The target is a YbaB/EbfC DNA-binding family protein from Tsukamurella: MDTTPQFWSDAAHAEKTSEQAHEVRERLARVSGTGTAARGDVRVTVGMGGRLTGVVIAGRAMEYSGEALSAEIMTAASLAEKAAAREVHSIATEFYPGLDFWDQYTGEAER

The starting binder is a nanobody (VHH), numbered sequentially along its chain: QVQLVESGGGLVQPGRSLRLSCAASGYLIEILPTAWYRQAPGKQRELVASINFLSRTNYADSVKGRFTISRDNGKNTVYLQMNSLKPEDTAVYYCNVNNGKYWGQGTQVTVSS

Computed backbone of the complex, before any changes:
Amino acid sequence: MDTTPQFWSDAAHAEKTSEQAHEVRERLARVSGTGTAARGDVRVTVGMGGRLTGVVIAGRAMEYSGEALSAEIMTAASLAEKAAAREVHSIATEFYPGLDFWDQYTGEAER
Amino acid sequence: QVQLVESGGGLVQPGRSLRLSCAASGYLIEILPTAWYRQAPGKQRELVASINFLSRTNYADSVKGRFTISRDNGKNTVYLQMNSLKPEDTAVYYCNVNNGKYWGQGTQVTVSS
């Protein structure tokens, strides 16, 4: 039987929950899924909300036609989205272990 | 621990608007895809709209252009803005996460012609 005073239990739980939500939000703000294409000469990063946070194109990739480079960027972006999904899944598992996130992320994150 | 509470349903005339809310607790809403489903009497529950952590949305063909799903991460709430309501939109509307594992109690929307 839980004998913890209701006031102290509620106050401690509320403070821990608020700090947890803040920490989760800080971790989510740092999500940065990375994908590469063109044998590593194209790299794309994606954050929460689908925000494109970086595109790096090595000078060697500038030899691609516009169409080919665009295709490589889209490939890298797709991989970046999958990497971001795996990162979010890791955060979710760490902070919300009672929830079953596996199928929602592994299905999207695989290949 | 996960709780979803729908609100905002009601009785409205055709052509009017409603905004449904799905207030979540026990997790941050941006982590999981959230979906709105509806079920009319005698019909199967059907997907209406969804939004994922990339902010990508999907809509049933019957509601495209009229309904908008959105979220407010600060309020941990997902919304369904329903414009140009029709009698065939009459149903109990449910929000859902985790591929159908967590459902709210539902909110009734009735559009009377």

The site is largely helical. The binder's CDR1 lies against a mostly nonpolar surface that includes target V24, L28, A92, Y96 and F101. CDR2 covers target M48 to G50 and the helix face from E81 to V88, while CDR3 meets target L99 and D100. All structures and binding outcomes here are computational predictions, not measurements. Each variant is built on and compared with the best design so far, called the reference.

## Variant 1: L28D/V97L

Binder L28 in CDR1 rests on target V24 and R25, while binder V97 in CDR3 makes no stable contact. In summary, L28D/V97L is a predicted setback. No reliable pose emerges. A charge beside target V24 may be costly, but the two replacements cannot be separated.

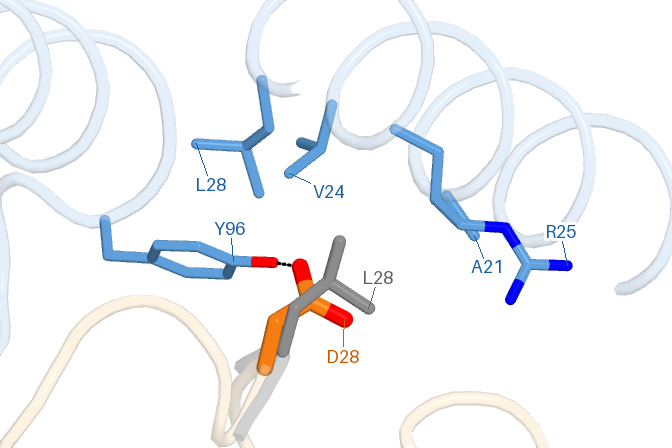
L28D is shown near target V24, R25 and Y96, with the old side chain gray, the new one orange and target residues blue. Each close-up shows one of several predicted models, with close polar atoms joined by dashes; only those that persist from model to model count as bonds in the text.

## Variant 2: E30L

Binder E30 in CDR1 lies against target L28 and M48. Incorporating E30L is expected to reduce affinity. Leucine touches the same two residues, so the contacts do not explain the loss, although the missing negative charge may matter.

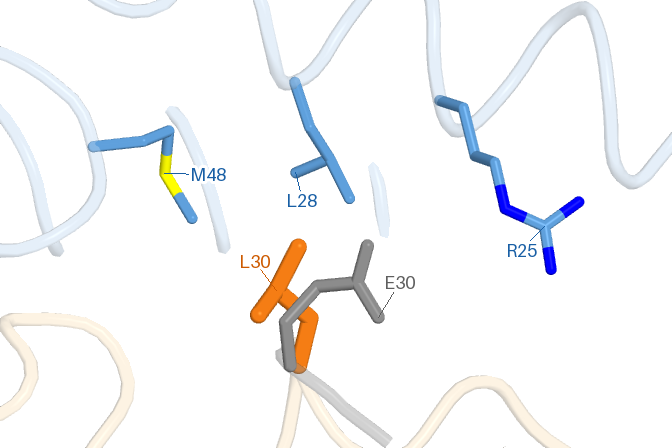
E30L is shown with target R25, L28 and M48.

## Variant 3: E30W/L54Q

Here E30W/L54Q is examined, replacing the same glutamate and a CDR2 leucine that touches target G50 and E81. Predicted binding is greatly diminished. The binder cannot be placed with confidence; the bulk of tryptophan, the lost charge or the polarity of glutamine could each contribute.

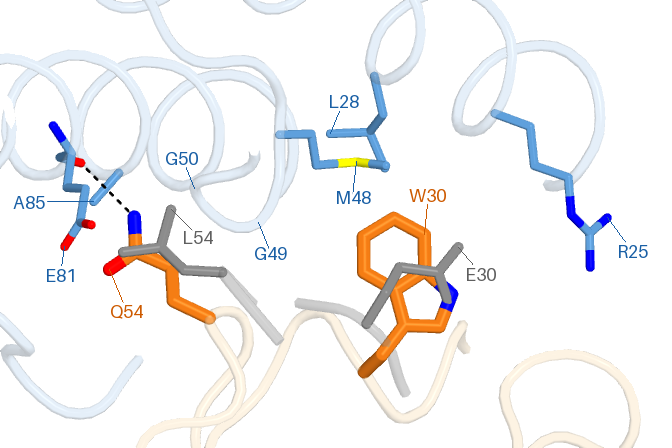
E30W/L54Q is shown with target L28, M48, G50 and E81.

## Variant 4: G100K/K101R

In CDR3, binder G100 has no lasting contact, and K101 forms a salt bridge with target D100. In effect, G100K/K101R leaves modelled binding about where it was. Binder K100 finds no partner, and R101 only grazes target W102. The salt bridge disappears without evident cost, suggesting that it contributes little.

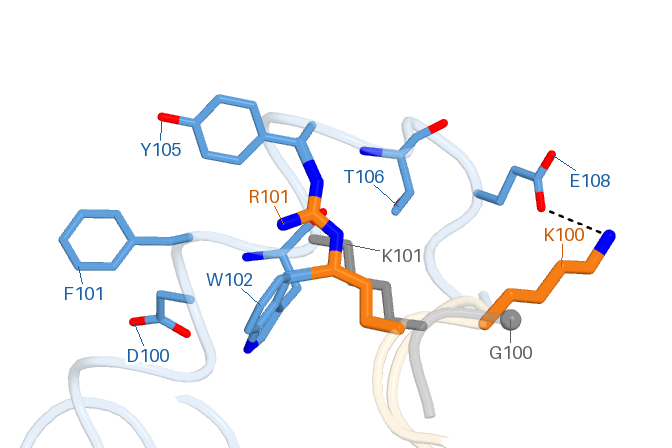
G100K/K101R is shown with target D100, F101 and W102.

## Variant 5: L32D/N99S

Binder L32 in CDR1 sits against target F101, and binder N99 in CDR3 brushes target Q104. Overall, L32D/N99S is computed to be neutral, and the starting design remains the reference.

Binder D32 still meets target F101 and adds a backbone hydrogen bond to Y105, while binder S99 hydrogen-bonds to target Q104. Elsewhere, binder E30 gains a salt bridge with target R25, and binder F53 reaches target Y105. The cost of stripping water from aspartate may offset these additions.

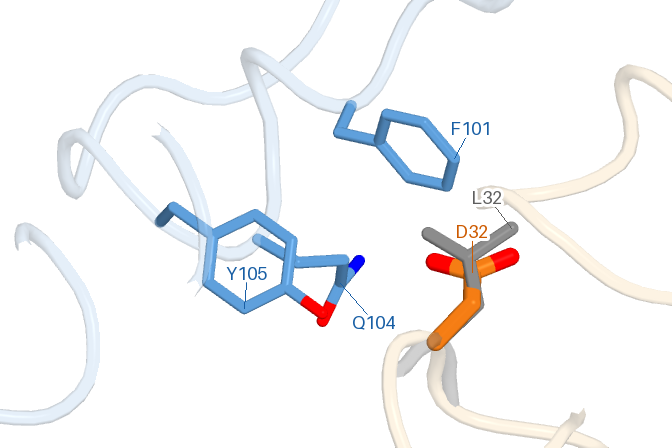
L32D is shown with target F101, Q104 and Y105.

## Variant 6: P33L/S55N

Binder P33 in CDR1 contacts target Q104, and binder S55 in CDR2 contacts target G49. Incorporating P33L/S55N boosts predicted affinity, and this variant becomes the reference.

Binder L33 makes a backbone hydrogen bond to target Q104, binder N55 adds a hydrogen bond to the backbone of target G49, and binder F53 gains contact with target Y105. Removing proline frees a backbone amide, and asparagine reaches farther than serine, so either replacement could be responsible.

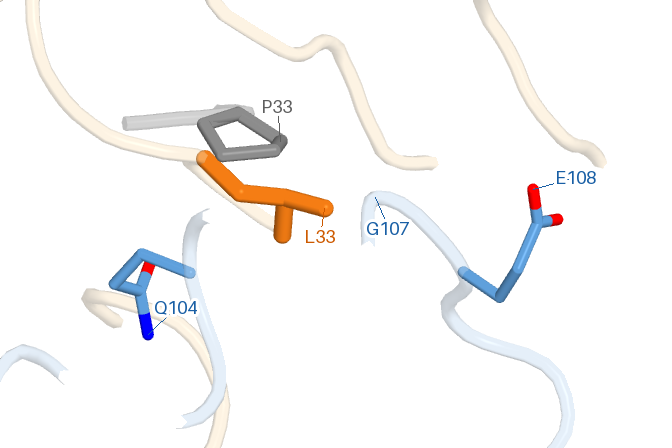
P33L is shown with target Q104, G107 and E108.

## Variant 7: L28P/F53I

This variant tests L28P/F53I. Binder L28 touches target V24 and R25, while F53 in CDR2 spans target M48, A84, A85, V88 and Y105 and shares a backbone hydrogen bond with G49. Modelled binding is enhanced, and both replacements are carried forward.

Binder P28 keeps leucine's partners and adds target Y96, whereas binder I53 retains only target A85 and V88. Target R25 gains a salt bridge with binder E30 and hydrogen bonds with framework N73 and N76. Binder I31 loses its hydrogen bond to target Y105, and binder L54 leaves target G50. The smaller side chains may let the binder settle around R25, outweighing these losses.

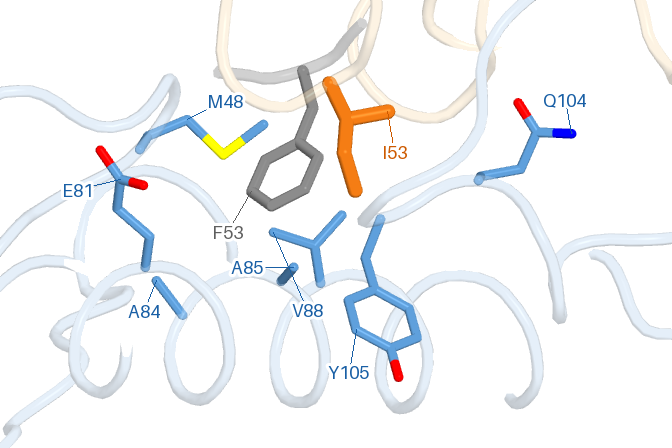
F53I is shown with target M48, A84, A85, V88 and Y105.

## Variant 8: I29L/I31M

In CDR1, binder I29 only skims target R25, but binder I31 nestles among target L28, V88, A92, Y96 and F101. On balance, I29L/I31M pushes predicted binding downward. Binder L29 stays peripheral, and M31 loses target L28 and V88. Branched isoleucine probably fills this hollow better than flexible methionine, and new contacts from binder Y37 and N99 to target E110 do not compensate.

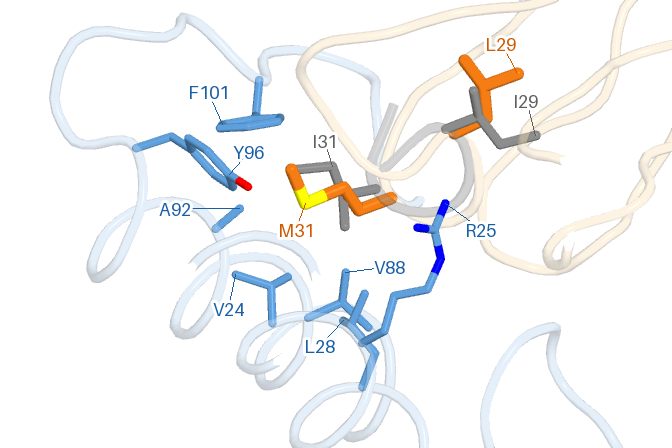
I29L/I31M is shown with target R25, L28, V88, A92, Y96 and F101.

## Variant 9: K101R

In the current reference, binder K101 makes only glancing contact with target G98. In short, K101R is a neutral change in the prediction and is not retained. Arginine hydrogen-bonds to the G98 backbone, but such a bond may do little more than replace one to water.

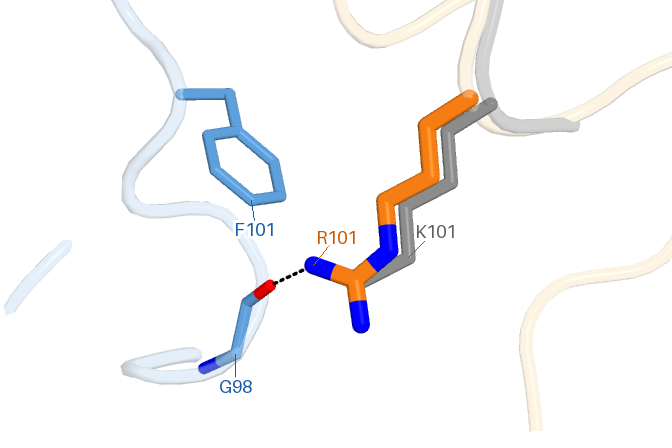
K101R is shown with target G98 and F101.

## Variant 10: P28T/N55Q

Binder P28 rests on target V24, R25 and Y96, and binder N55 on target G49. Introducing P28T/N55Q is expected to lower affinity. Threonine exchanges target Y96 for A21, and glutamine scarcely reaches G49. Losing proline's fit against the aromatic ring, lengthening the amide side chain, or both may explain the decline.

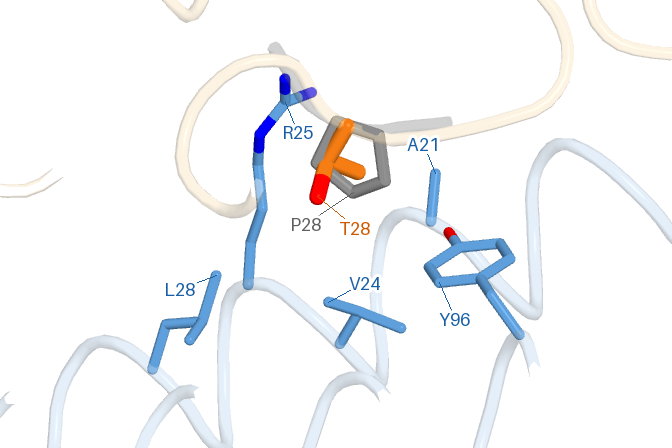
P28T is shown with target A21, V24, R25 and Y96.

## Variant 11: N98R

Here N98R is examined, replacing a CDR3 asparagine that lies against target D100 and hydrogen-bonds to its backbone. Computed binding is diminished. Arginine lies on target L99 and F101 instead. Binder Y102 loses target L99 and binder P28 loses target R25, although binder E30 and L54 gain packing against target R25 and T106, respectively. The longer side chain may displace Y102 while forfeiting the hydrogen bond.

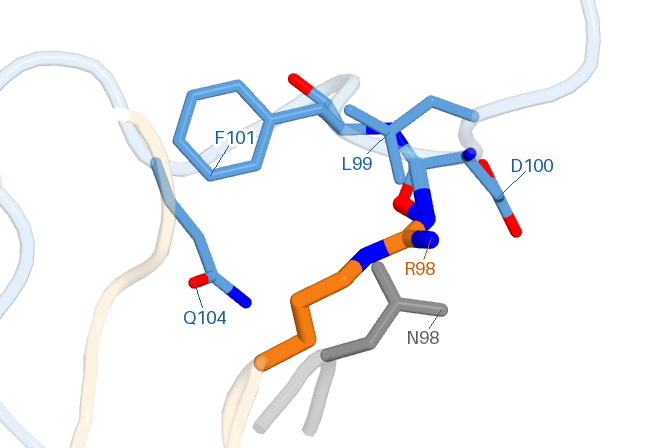
N98R is shown with target L99, D100 and F101.

## Variant 12: E30Q/S50M

Binder E30 now pairs with target R25 besides touching target L28 and M48, and S50 in CDR2 grazes target A109. Taken together, E30Q/S50M is a large predicted setback.

Binder Q30 keeps the packing but not the salt bridge, and M50 has no stable partner. The pose shifts: binder P28 and N76 lose their interactions with target R25, and binder I31 loses target V88. Since glutamine is close to glutamate in shape, the lost charge is a likely cause, though S50M may contribute.

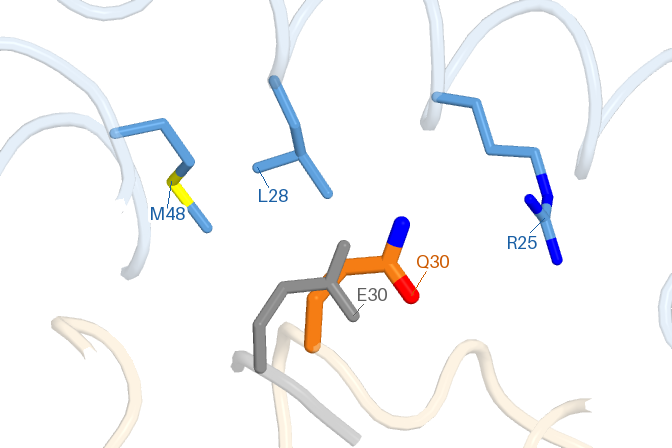
E30Q is shown with target R25, L28 and M48.

## Variant 13: L54M

Binder L54 in CDR2 now touches only target E81. Incorporating L54M is predicted to raise affinity, giving a new reference. Methionine keeps that contact and extends to target A84 and A85. Its longer, unbranched chain plausibly covers the shallow nonpolar surface these alanines form on the helix.

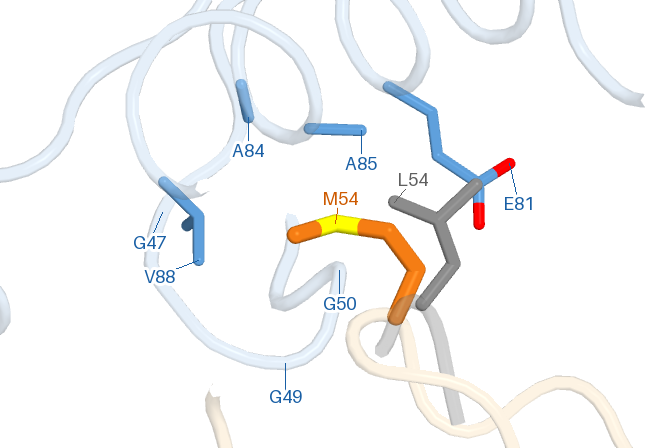
L54M is shown with target E81, A84 and A85.

## Variant 14: K101R

With binder M54 in place, K101 still only brushes target G98. Essentially, K101R moves modelled binding neither up nor down, and lysine stays. The hydrogen bond to the G98 backbone forms again, supporting the inference that it is worth little.

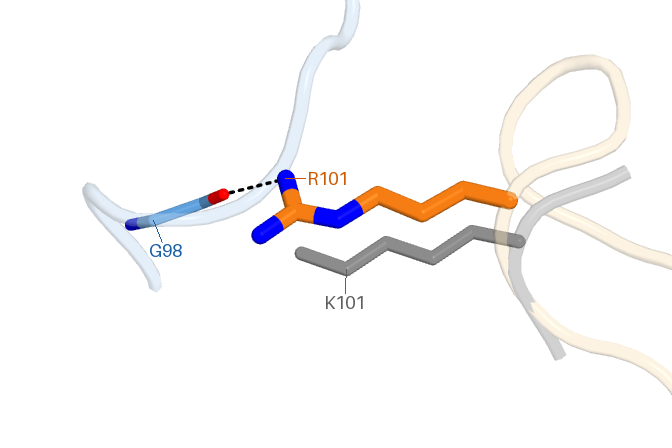
K101R is shown with target G98.

## Variant 15: P28D/L32S

This variant tests P28D/L32S in CDR1, where binder P28 now contacts target A21, V24 and Y96, and binder L32 contacts target F101. Predicted binding is sharply diminished.

Binder D28 only skims target V24, R25 and Y96, while binder S32 still meets target F101. Binder M54 loses target A85, and binder N76 its hydrogen bond to target R25. Aspartate on a largely nonpolar patch is the likelier cause, given that variant 1 also suffers with D28 and variant 5 tolerates a polar residue at position 32.

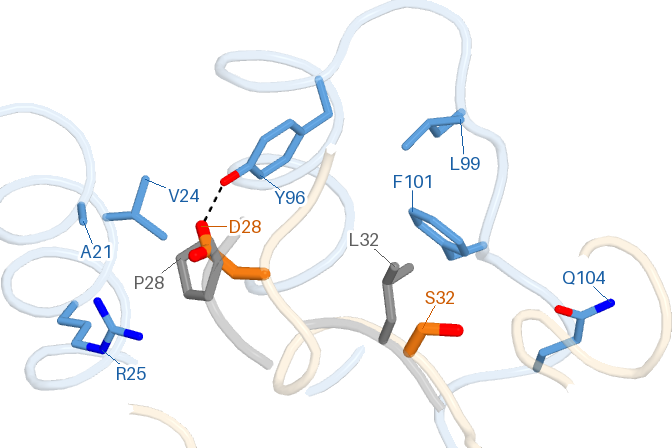
P28D/L32S is shown with target A21, V24, R25, Y96 and F101.

## Variant 16: N99Y

Binder N99 in CDR3 lightly touches target D103 and Q104. In summary, N99Y is computed to be neutral and is not adopted. Tyrosine lies against target W102, and binder N98 gains packing against target D100, but these contacts may be too peripheral to matter.

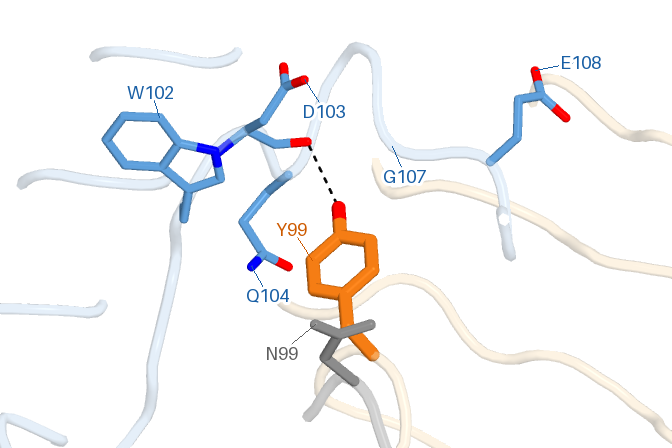
N99Y is shown with target W102, D103 and Q104.

## The resulting design and the target's preferences

The best design is variant 13, which carries L28P/P33L/F53I/L54M/S55N and is predicted to bind far better than the start, with a confidently modelled interface.

Its sequence is: QVQLVESGGGLVQPGRSLRLSCAASGYPIEILLTAWYRQAPGKQRELVASINIMNRTNYADSVKGRFTISRDNGKNTVYLQMNSLKPEDTAVYYCNVNNGKYWGQGTQVTVSS

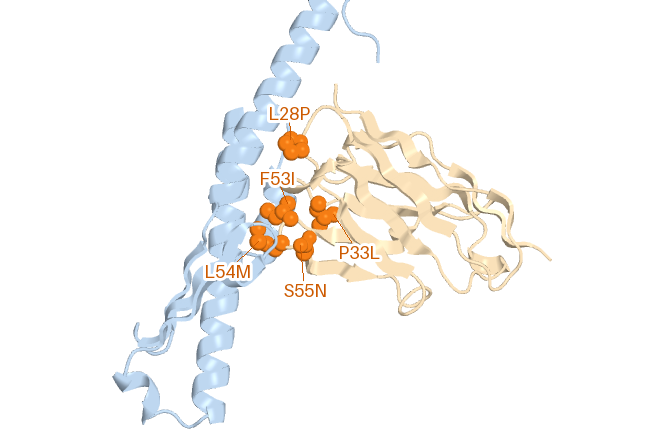
The whole final complex is shown with the target pale blue, the binder pale orange and side chains differing from the start as orange spheres.

The predictions favor an interface carried by CDR1 and CDR2. In CDR1, they favor glutamate at binder position 30, paired with target R25, which framework N73 and N76 also hold. Nonpolar residues flank it: proline at 28 against target A21, V24 and Y96, and isoleucine at 31 among target L28, V88, A92, Y96 and F101. Leucine at 33 lies on target Q104.

In CDR2, they favor isoleucine at 53 and methionine at 54 along the target helix from E81 to V88, with asparagine at 55 bonding to the backbone of target G49. Binder R56, never varied, keeps a salt bridge with target E81. Only the benefit of M54 is isolated, since the other retained replacements arrive in pairs.

The predictions disfavor removing the charge at binder position 30 and placing arginine at 98. On evidence from paired replacements, they also disfavor aspartate or threonine at 28 and methionine at 31. The replacements tried at CDR3 positions 99 to 101 leave predicted binding essentially unchanged, even when they add contacts.